Interviewer: The target is a bacterial type II toxin-antitoxin system mRNA interferase toxin of the RelE/StbE family: MGYTEYGIVGPVMWEIYEHRRASKSLDRLPLELLKRYEKWKDIVRISGPAGLRLIKGFHDERLQGESDGHRSSRLNAQYRVIYKVQEQRVLVVIMDVTAHDYRRQ

The starting binder is a nanobody, numbered sequentially along its chain: DVQLVESGGGLVQPGGSLRLSCAASGFTSSIYIMGWFRQAPGKEREFIGAIDWEDDSTYYEVSEKGRFTISRDNSKNTLYLQMNSLRPEDTAVYYCAALRFPGNLLFQIYWGQGTLVTVSS

Here is the predicted structure of the unmutated complex.
Amino acid sequence: MGYTEYGIVGPVMWEIYEHRRASKSLDRLPLELLKRYEKWKDIVRISGPAGLRLIKGFHDERLQGESDGHRSSRLNAQYRVIYKVQEQRVLVVIMDVTAHDYRRQ
Amino acid sequence: DVQLVESGGGLVQPGGSLRLSCAASGFTSSIYIMGWFRQAPGKEREFIGAIDWEDDSTYYEVSEKGRFTISRDNSKNTLYLQMNSLRPEDTAVYYCAALRFPGNLLFQIYWGQGTLVTVSS
Repeated sequence: MGYTEYGIVGPVMWEIYEHRRASKSLDRLPLELLKRYEKWKDIVRISGPAGLRLIKGFHDERLQGESDGHRSSRLNAQYRVIYKVQEQRVLVVIMDVTAHDYRRQ
Repeated sequence: DVQLVESGGGLVQPGGSLRLSCAASGFTSSIYIMGWFRQAPGKEREFIGAIDWEDDSTYYEVSEKGRFTISRDNSKNTLYLQMNSLRPEDTAVYYCAALRFPGNLLFQIYWGQGTLVTVSS
């Protein structure tokens, strides 16, 4: 028993599912952003969503309003990963990877 | 292979202060970041703040409004959380977390067992 009730490091890895919208967005990203995105996914797989919160540069935050239940992590000044956490399934669903234009209503 | 043990929780009256400690042991040479979370009954776990283990820079969840201070002993693997002006809504189990980066491996997260803080008259 070396682990706590919060799923500490061990054989448990998180799964990631990319929504089709995110997959389409990723096809158009520069290589540097794709590298950042792969690192982001690896952190989720190994450390879970909590790992994103510990790393200041991601500015990971809960979204509000119509996006209630979604979270955002910054890949750089312009691009964000929009995702949901399904804790019971140990799963992160990536809903979109998008430029910072949420202000466009 | 990293163990985290929190201490310092207890019962305190509103307006009071507590200092939590988190002692890290085991393979600690590759700790990259340590931080604090909390979880109140029936609520999601909430990030408080973290400290970069290399340069001691700190950052906090905005909602804390400066009541909490994260620090560490430069020569030790001990993380601290100073909590001031405590309110009943701060009642929660407080957890220490560490991100370890052992060379070419991806970040690994470790959790402590938690320490209960109760703020009540």

All structures and binding effects here are computed predictions, not measurements.

Would D55G/L99Y make the binder better?

Designer: Probably not; it looks far worse. Binder D55 in CDR2 has no steady contact, while L99 in CDR3 rests against target L54 and I55. The mutant cannot be placed reliably on the target, perhaps because tyrosine is too bulky and polar for that hydrophobic patch.

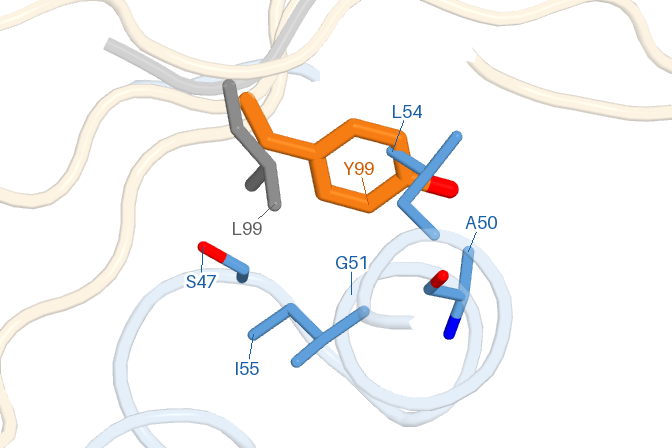
L99Y overlaid on the earlier pose, with the old side chain gray, the new one orange and target residues, including L54 and I55, blue. The close-ups each come from a single predicted structure, whose polar contacts are dashed; only those that persist from model to model count as bonds in the text.

Interviewer: How would you describe the impact of G35Y/L106F on binding?

Designer: Strongly negative, most likely. Binder G35 in CDR1 grazes target L54, and L106 in CDR3 lies against target D42 and I46. No convincing complex emerges afterward. A ring may not fit where glycine sat, though either mutation could be responsible.

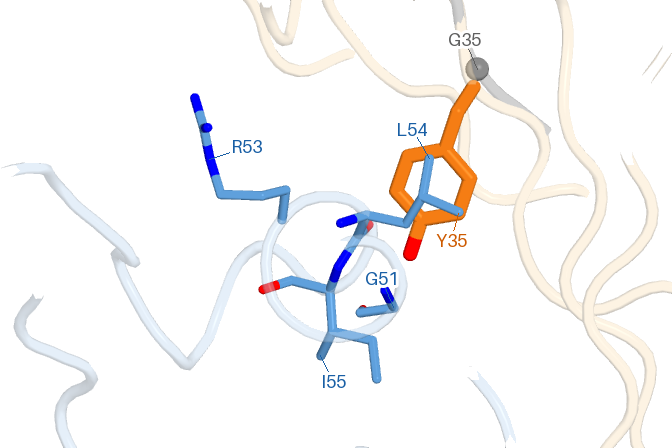
G35Y overlaid on the earlier pose, near target G51, R53, L54 and I55.

Interviewer: Would Y32P/L105G bind less well than the best design so far?

Designer: No, it is predicted to bind better, and both mutations carry forward. Neither binder position, 32 in CDR1 or 105 in CDR3, holds a steady contact before or after, but binder F107 gains packing against target K39. Proline restricts a backbone and glycine frees it, so the loops may settle differently.

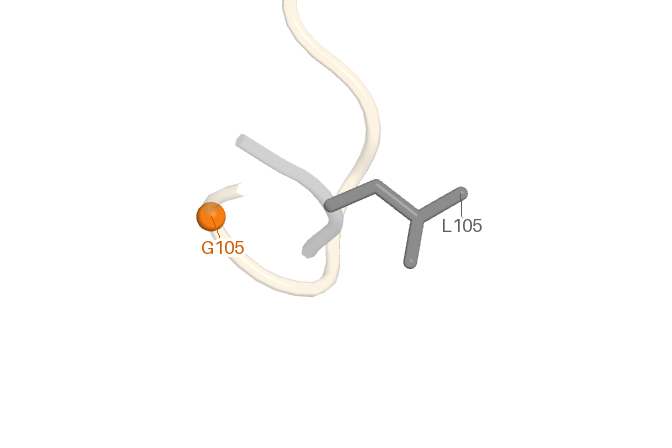
L105G, with the old binder overlaid on the new pose and no target residue close enough to draw.

Interviewer: Would P32Y/N104D improve on that?

Designer: Probably not; it looks worse. Binder positions 32 and 104, the latter in CDR3, have no steady contact in either version, yet binder F107 loses its packing on target K39. The effect seems indirect, and neither mutation is kept.

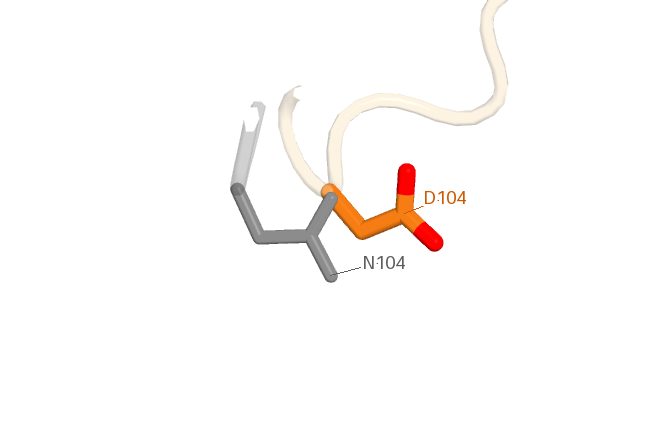
N104D, with no target residue close enough to draw.

Interviewer: What impact would I33A/N104D have?

Designer: A large positive one, most likely, making this the best design so far. Binder residue 33 in CDR1 still packs against target L54 as alanine, and 104 still has no steady partner. Target K56 gains a salt bridge from binder D55 and a hydrogen bond from binder S57, while binder Y59 loses packing on target L54 and a bond to the target I55 backbone. The smaller alanine may let CDR2 settle around the lysine, though N104D could contribute.

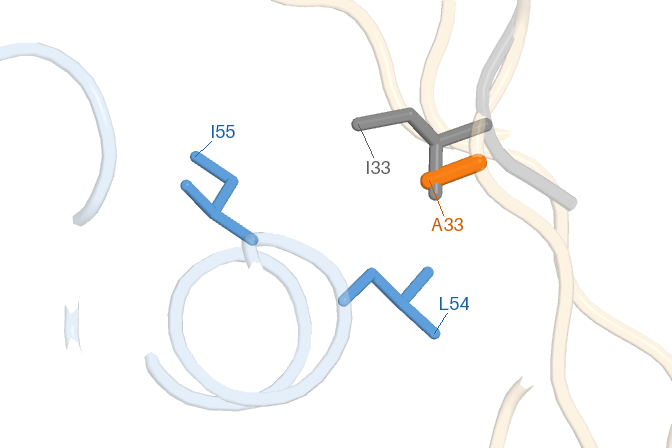
I33A beside target L54 and I55.

Interviewer: Would Y59K/F107S bind less well than that design?

Designer: Yes, far less well in the prediction, and the pose shifts. Binder Y59 in CDR2 hydrogen-bonds to the backbone of target R53 and L54 and leans on target K56; lysine instead bonds to the target D60 backbone. In CDR3, serine at 107 keeps the backbone bond to target S47 but loses the ring's packing on target K39 and I43. Both rings probably supply useful surface.

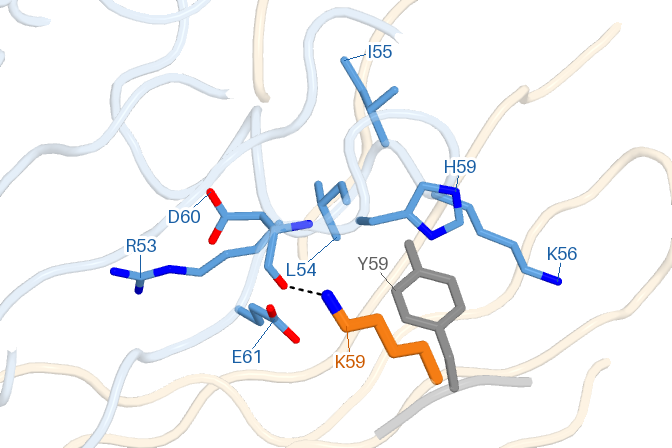
Y59K with target R53, L54, K56 and D60.

Interviewer: Would S57T/A97K make the binder better?

Designer: Probably not; it looks much worse, with no dependable pose. Binder S57 in CDR2 hydrogen-bonds to target K56, and A97 in CDR3 just brushes target L54. Threonine retains a hydroxyl, so I suspect the long, charged lysine more, but the pair cannot settle that.

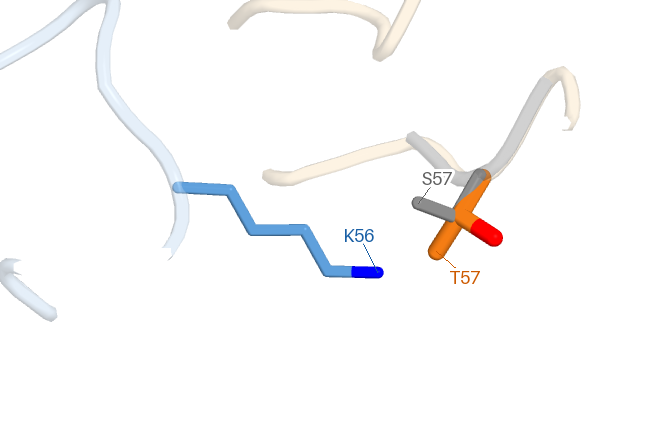
S57T overlaid on the earlier pose, beside target K56.

Interviewer: How would Y59D/I109Q affect binding?

Designer: Very negatively, most likely. Binder I109 in CDR3 covers target S47, A50 and L54, while binder Y59 lies along target K56. The mutant has no trustworthy placement, plausibly because both replacements trade packing surface for polar groups that are costly to bury.

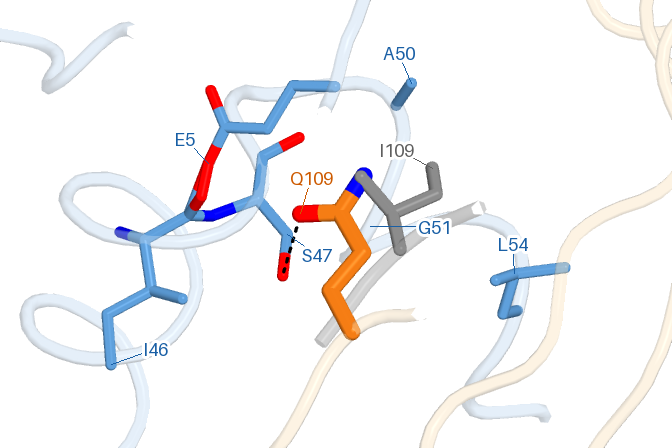
I109Q with target S47, A50 and L54.

Interviewer: Would A33F/M34V bind less well than the best design so far?

Designer: Yes, it is expected to bind far less well. In CDR1, A33 sits against target L54 and M34 only skims it. The new contacts are too uncertain to read, but phenylalanine may crowd a spot where alanine fits.

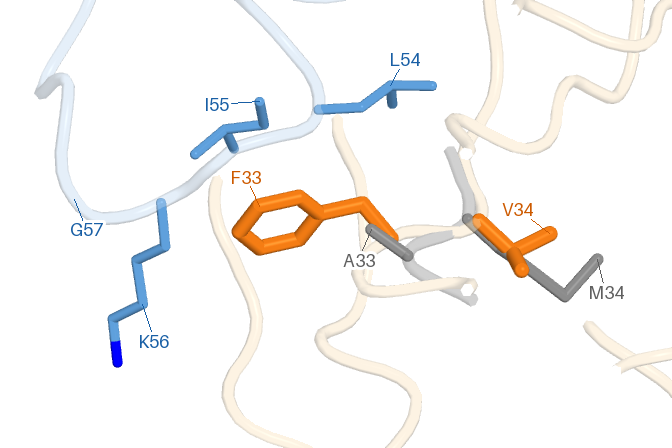
A33F/M34V overlaid on the earlier pose, near target L54, I55, K56 and G57.

Interviewer: Would G35M/S57Y give a better binder?

Designer: Probably not; it looks far worse, and no clear binding arrangement appears. Binder G35 lies at the edge of target L54, and binder S57 bonds to target K56. Both mutations put large side chains where there may be room only for small ones.

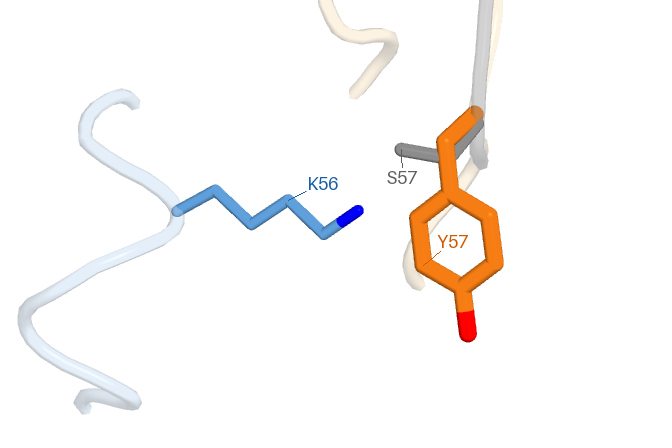
S57Y overlaid on the earlier pose, beside target K56.

Interviewer: How would you describe the impact of D52S/Y59K?

Designer: Strongly negative, most likely. Binder D52 and Y59, both in CDR2, press against target K56, and the tyrosine also bonds to the nearby target backbone. The mutant's pose is uncertain, but removing a negative charge and adding a positive one beside a lysine could cause repulsion.

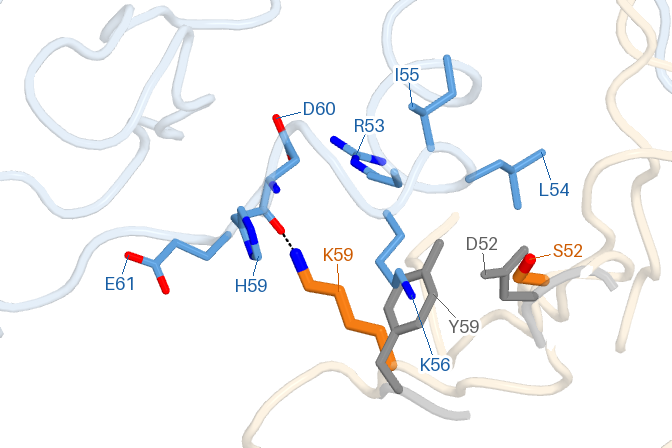
D52S/Y59K with target R53, L54, K56 and D60.

Interviewer: Would D55G/Q108K bind less well than the best design so far?

Designer: Yes, predicted binding is much poorer. Glycine at binder position 55 loses the salt bridge to target K56, while residue 108 in CDR3 only grazes target I46 and S47 in either form. The lost charge pair is the likelier cause.

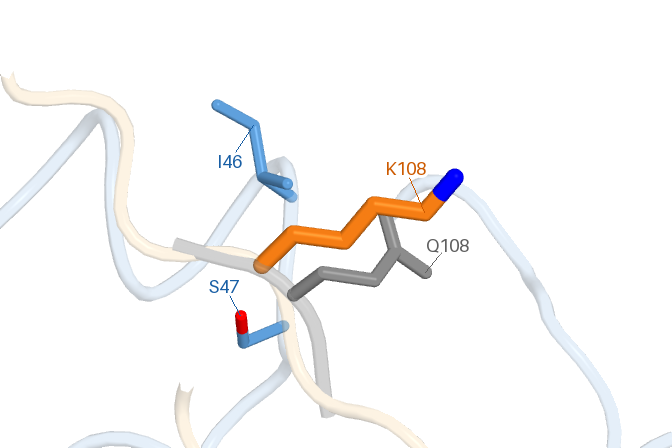
Q108K beside target I46 and S47.

Interviewer: Would Y59F/L99F make the binder better?

Designer: Probably not; it looks worse. Binder F59 packs against target L54 and K56 but, lacking the hydroxyl, loses the hydrogen bonds to the target backbone. Binder F99 keeps target L54 and I55 and adds I43 and G51. The wider packing apparently cannot offset the lost bonds, or the larger ring itself fits less comfortably.

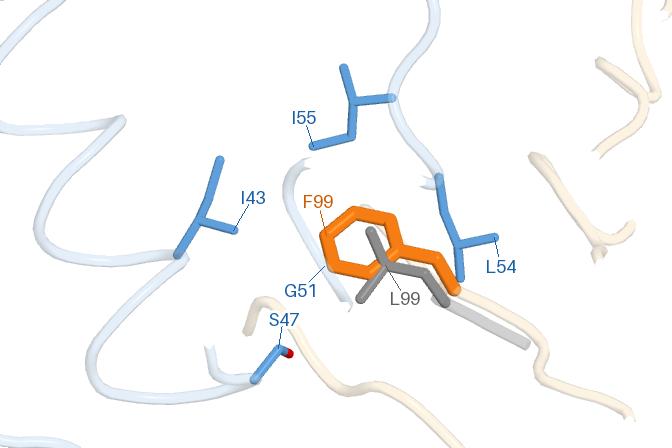
L99F with target I43, G51, L54 and I55.

Interviewer: What would P32Y/F101D do to binding?

Designer: Improve it, most likely, so this becomes the best design so far. Binder residue 101 in CDR3 gives up its contact with target I55, and binder Y32 takes one up where proline had none. The pose shifts: binder F107 also reaches target I55, and binder D104 gains a backbone hydrogen bond with target K39. Binder Y59 regains packing on target L54 but loses its bond to the target R53 backbone. P32Y appeared in a poorer mutant earlier, so its value may depend on its neighbours.

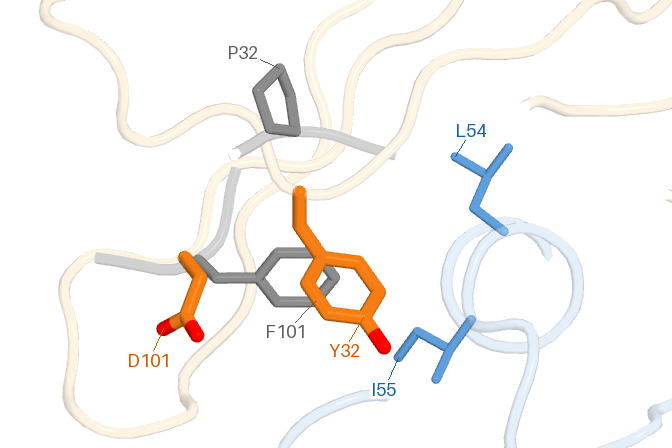
P32Y/F101D with target L54 and I55.

Interviewer: Would A33S/I109A bind less well than that design?

Designer: Yes, less well, by the prediction. Binder S33 bonds to the backbone of target L54, which alanine now only brushes. But binder A109 keeps only target S47, losing A50 and L54, and binder Y59 loses its packing on that leucine too. The new bond seems not to repay the lost hydrophobic contact.

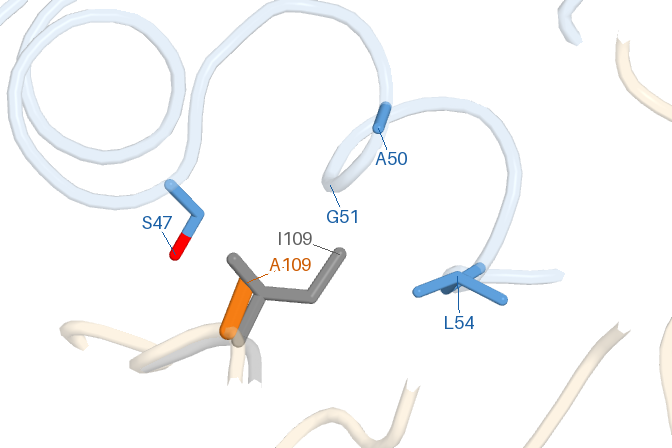
I109A with target S47, A50, G51 and L54.

Interviewer: Would Y59S/I109L be an improvement?

Designer: Probably not; it looks worse. Binder S59 holds none of tyrosine's contacts with target L54 and K56. Binder L109 still meets target S47 and A50, but loses L54 and the backbone bond to S47. Although binder A33 gains packing on target L54, reach at 59 and branching at 109 may matter more.

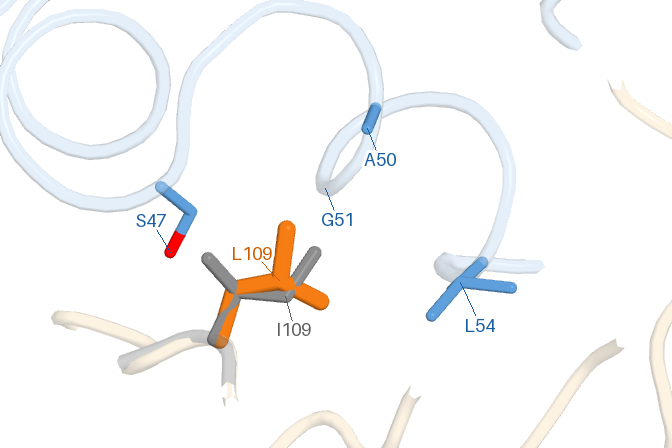
I109L with target S47, A50, G51 and L54.

Interviewer: How would you describe the impact of L99I/L106V?

Designer: Negligible, most likely, so neither is kept. Binder I99 retains target L54 and I55 and adds G51. Binder V106 packs against target D42 and I46, which leucine now only grazes, and binder Q108 also settles against I46. These similar hydrophobic side chains seem tolerated, though the added contacts bring no predicted gain.

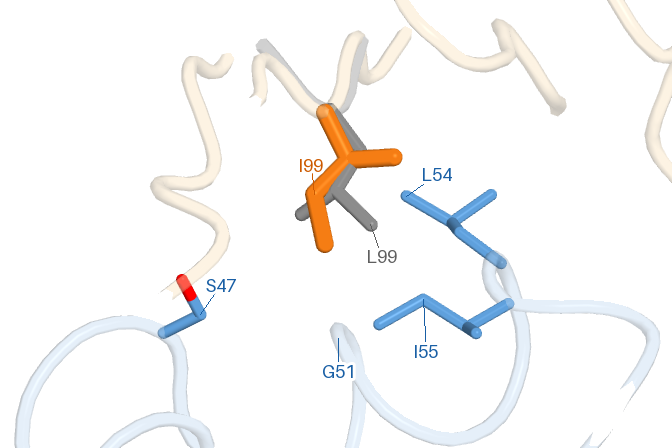
L99I with target S47, G51, L54 and I55.

Interviewer: Would L99Y/Q108Y bind less well than the best design so far?

Designer: Yes, far less well as modelled. Binder Y99 still meets target L54 and I55, but the pose shifts, and binder residue 108 goes from skimming target I46 and S47 to skimming V9. Binder F107 gains target D42 but loses I55 and its backbone bond to S47. Target K39 trades its bond with binder D104 for a salt bridge with binder D101. The added bulk may push CDR3 out of place.

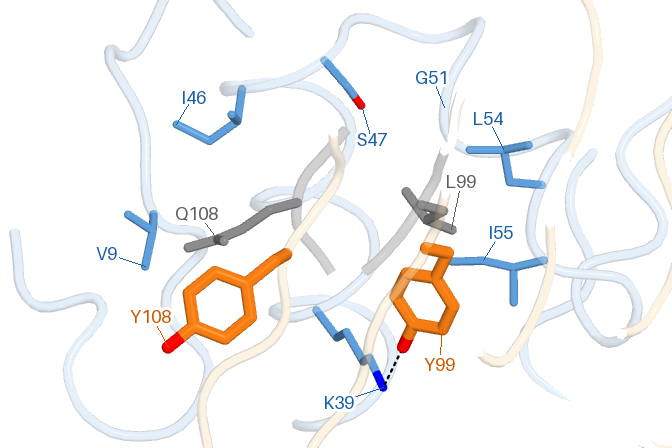
L99Y/Q108Y with target V9, K39, S47, L54 and I55.

Interviewer: Would L106K/F107Y make the binder better?

Designer: Probably not; it looks unchanged and is not carried forward. Binder Y107 preserves the packing on target I43 and I55 and the backbone bond to target S47, suggesting either ring serves. Binder K106 rests on target I46, where leucine made only light contact, while binder D104 loses its bond to target K39.

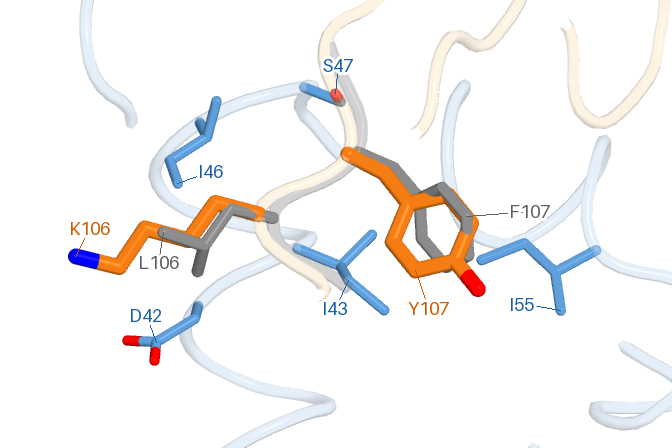
L106K/F107Y with target D42, I43, I46, S47 and I55.

Interviewer: Which design ranks best overall?

Designer: The one carrying I33A/F101D/N104D/L105G, with tyrosine back at position 32. It is predicted to bind far better than the start, with a confidently modelled interface: DVQLVESGGGLVQPGGSLRLSCAASGFTSSIYAMGWFRQAPGKEREFIGAIDWEDDSTYYEVSEKGRFTISRDNSKNTLYLQMNSLRPEDTAVYYCAALRDPGDGLFQIYWGQGTLVTVSS

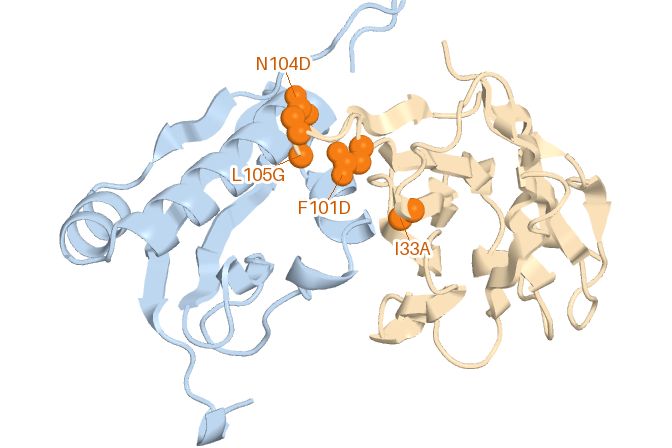
The whole final complex, with the target pale blue, the binder pale orange and side chains that differ from the start as orange spheres.

Interviewer: What does this target want from a binder?

Designer: The predictions favor hydrophobic cover over target I43, A50, L54 and I55. Binder Y32, L99, F107 and I109 supply it, helped by framework F37 and W111. The suitable choices appear to be leucine or isoleucine at 99, phenylalanine or tyrosine at 107, and isoleucine at 109, with the last two positions making backbone hydrogen bonds to target S47.

They also favor polar partners around target K56: an acid at binder 55, serine at 57, and tyrosine at 59, which both packs and bonds to the target L54 backbone. In the framework, binder F47 rests on target R53 and binder E61 forms a salt bridge with target R71.

They disfavor bulk at binder 33, 35 and 97, tyrosine at 99, and every replacement tried at 59 or 109, while 106 tolerates valine or lysine. Because the mutations come in pairs, each single-position preference remains an inference.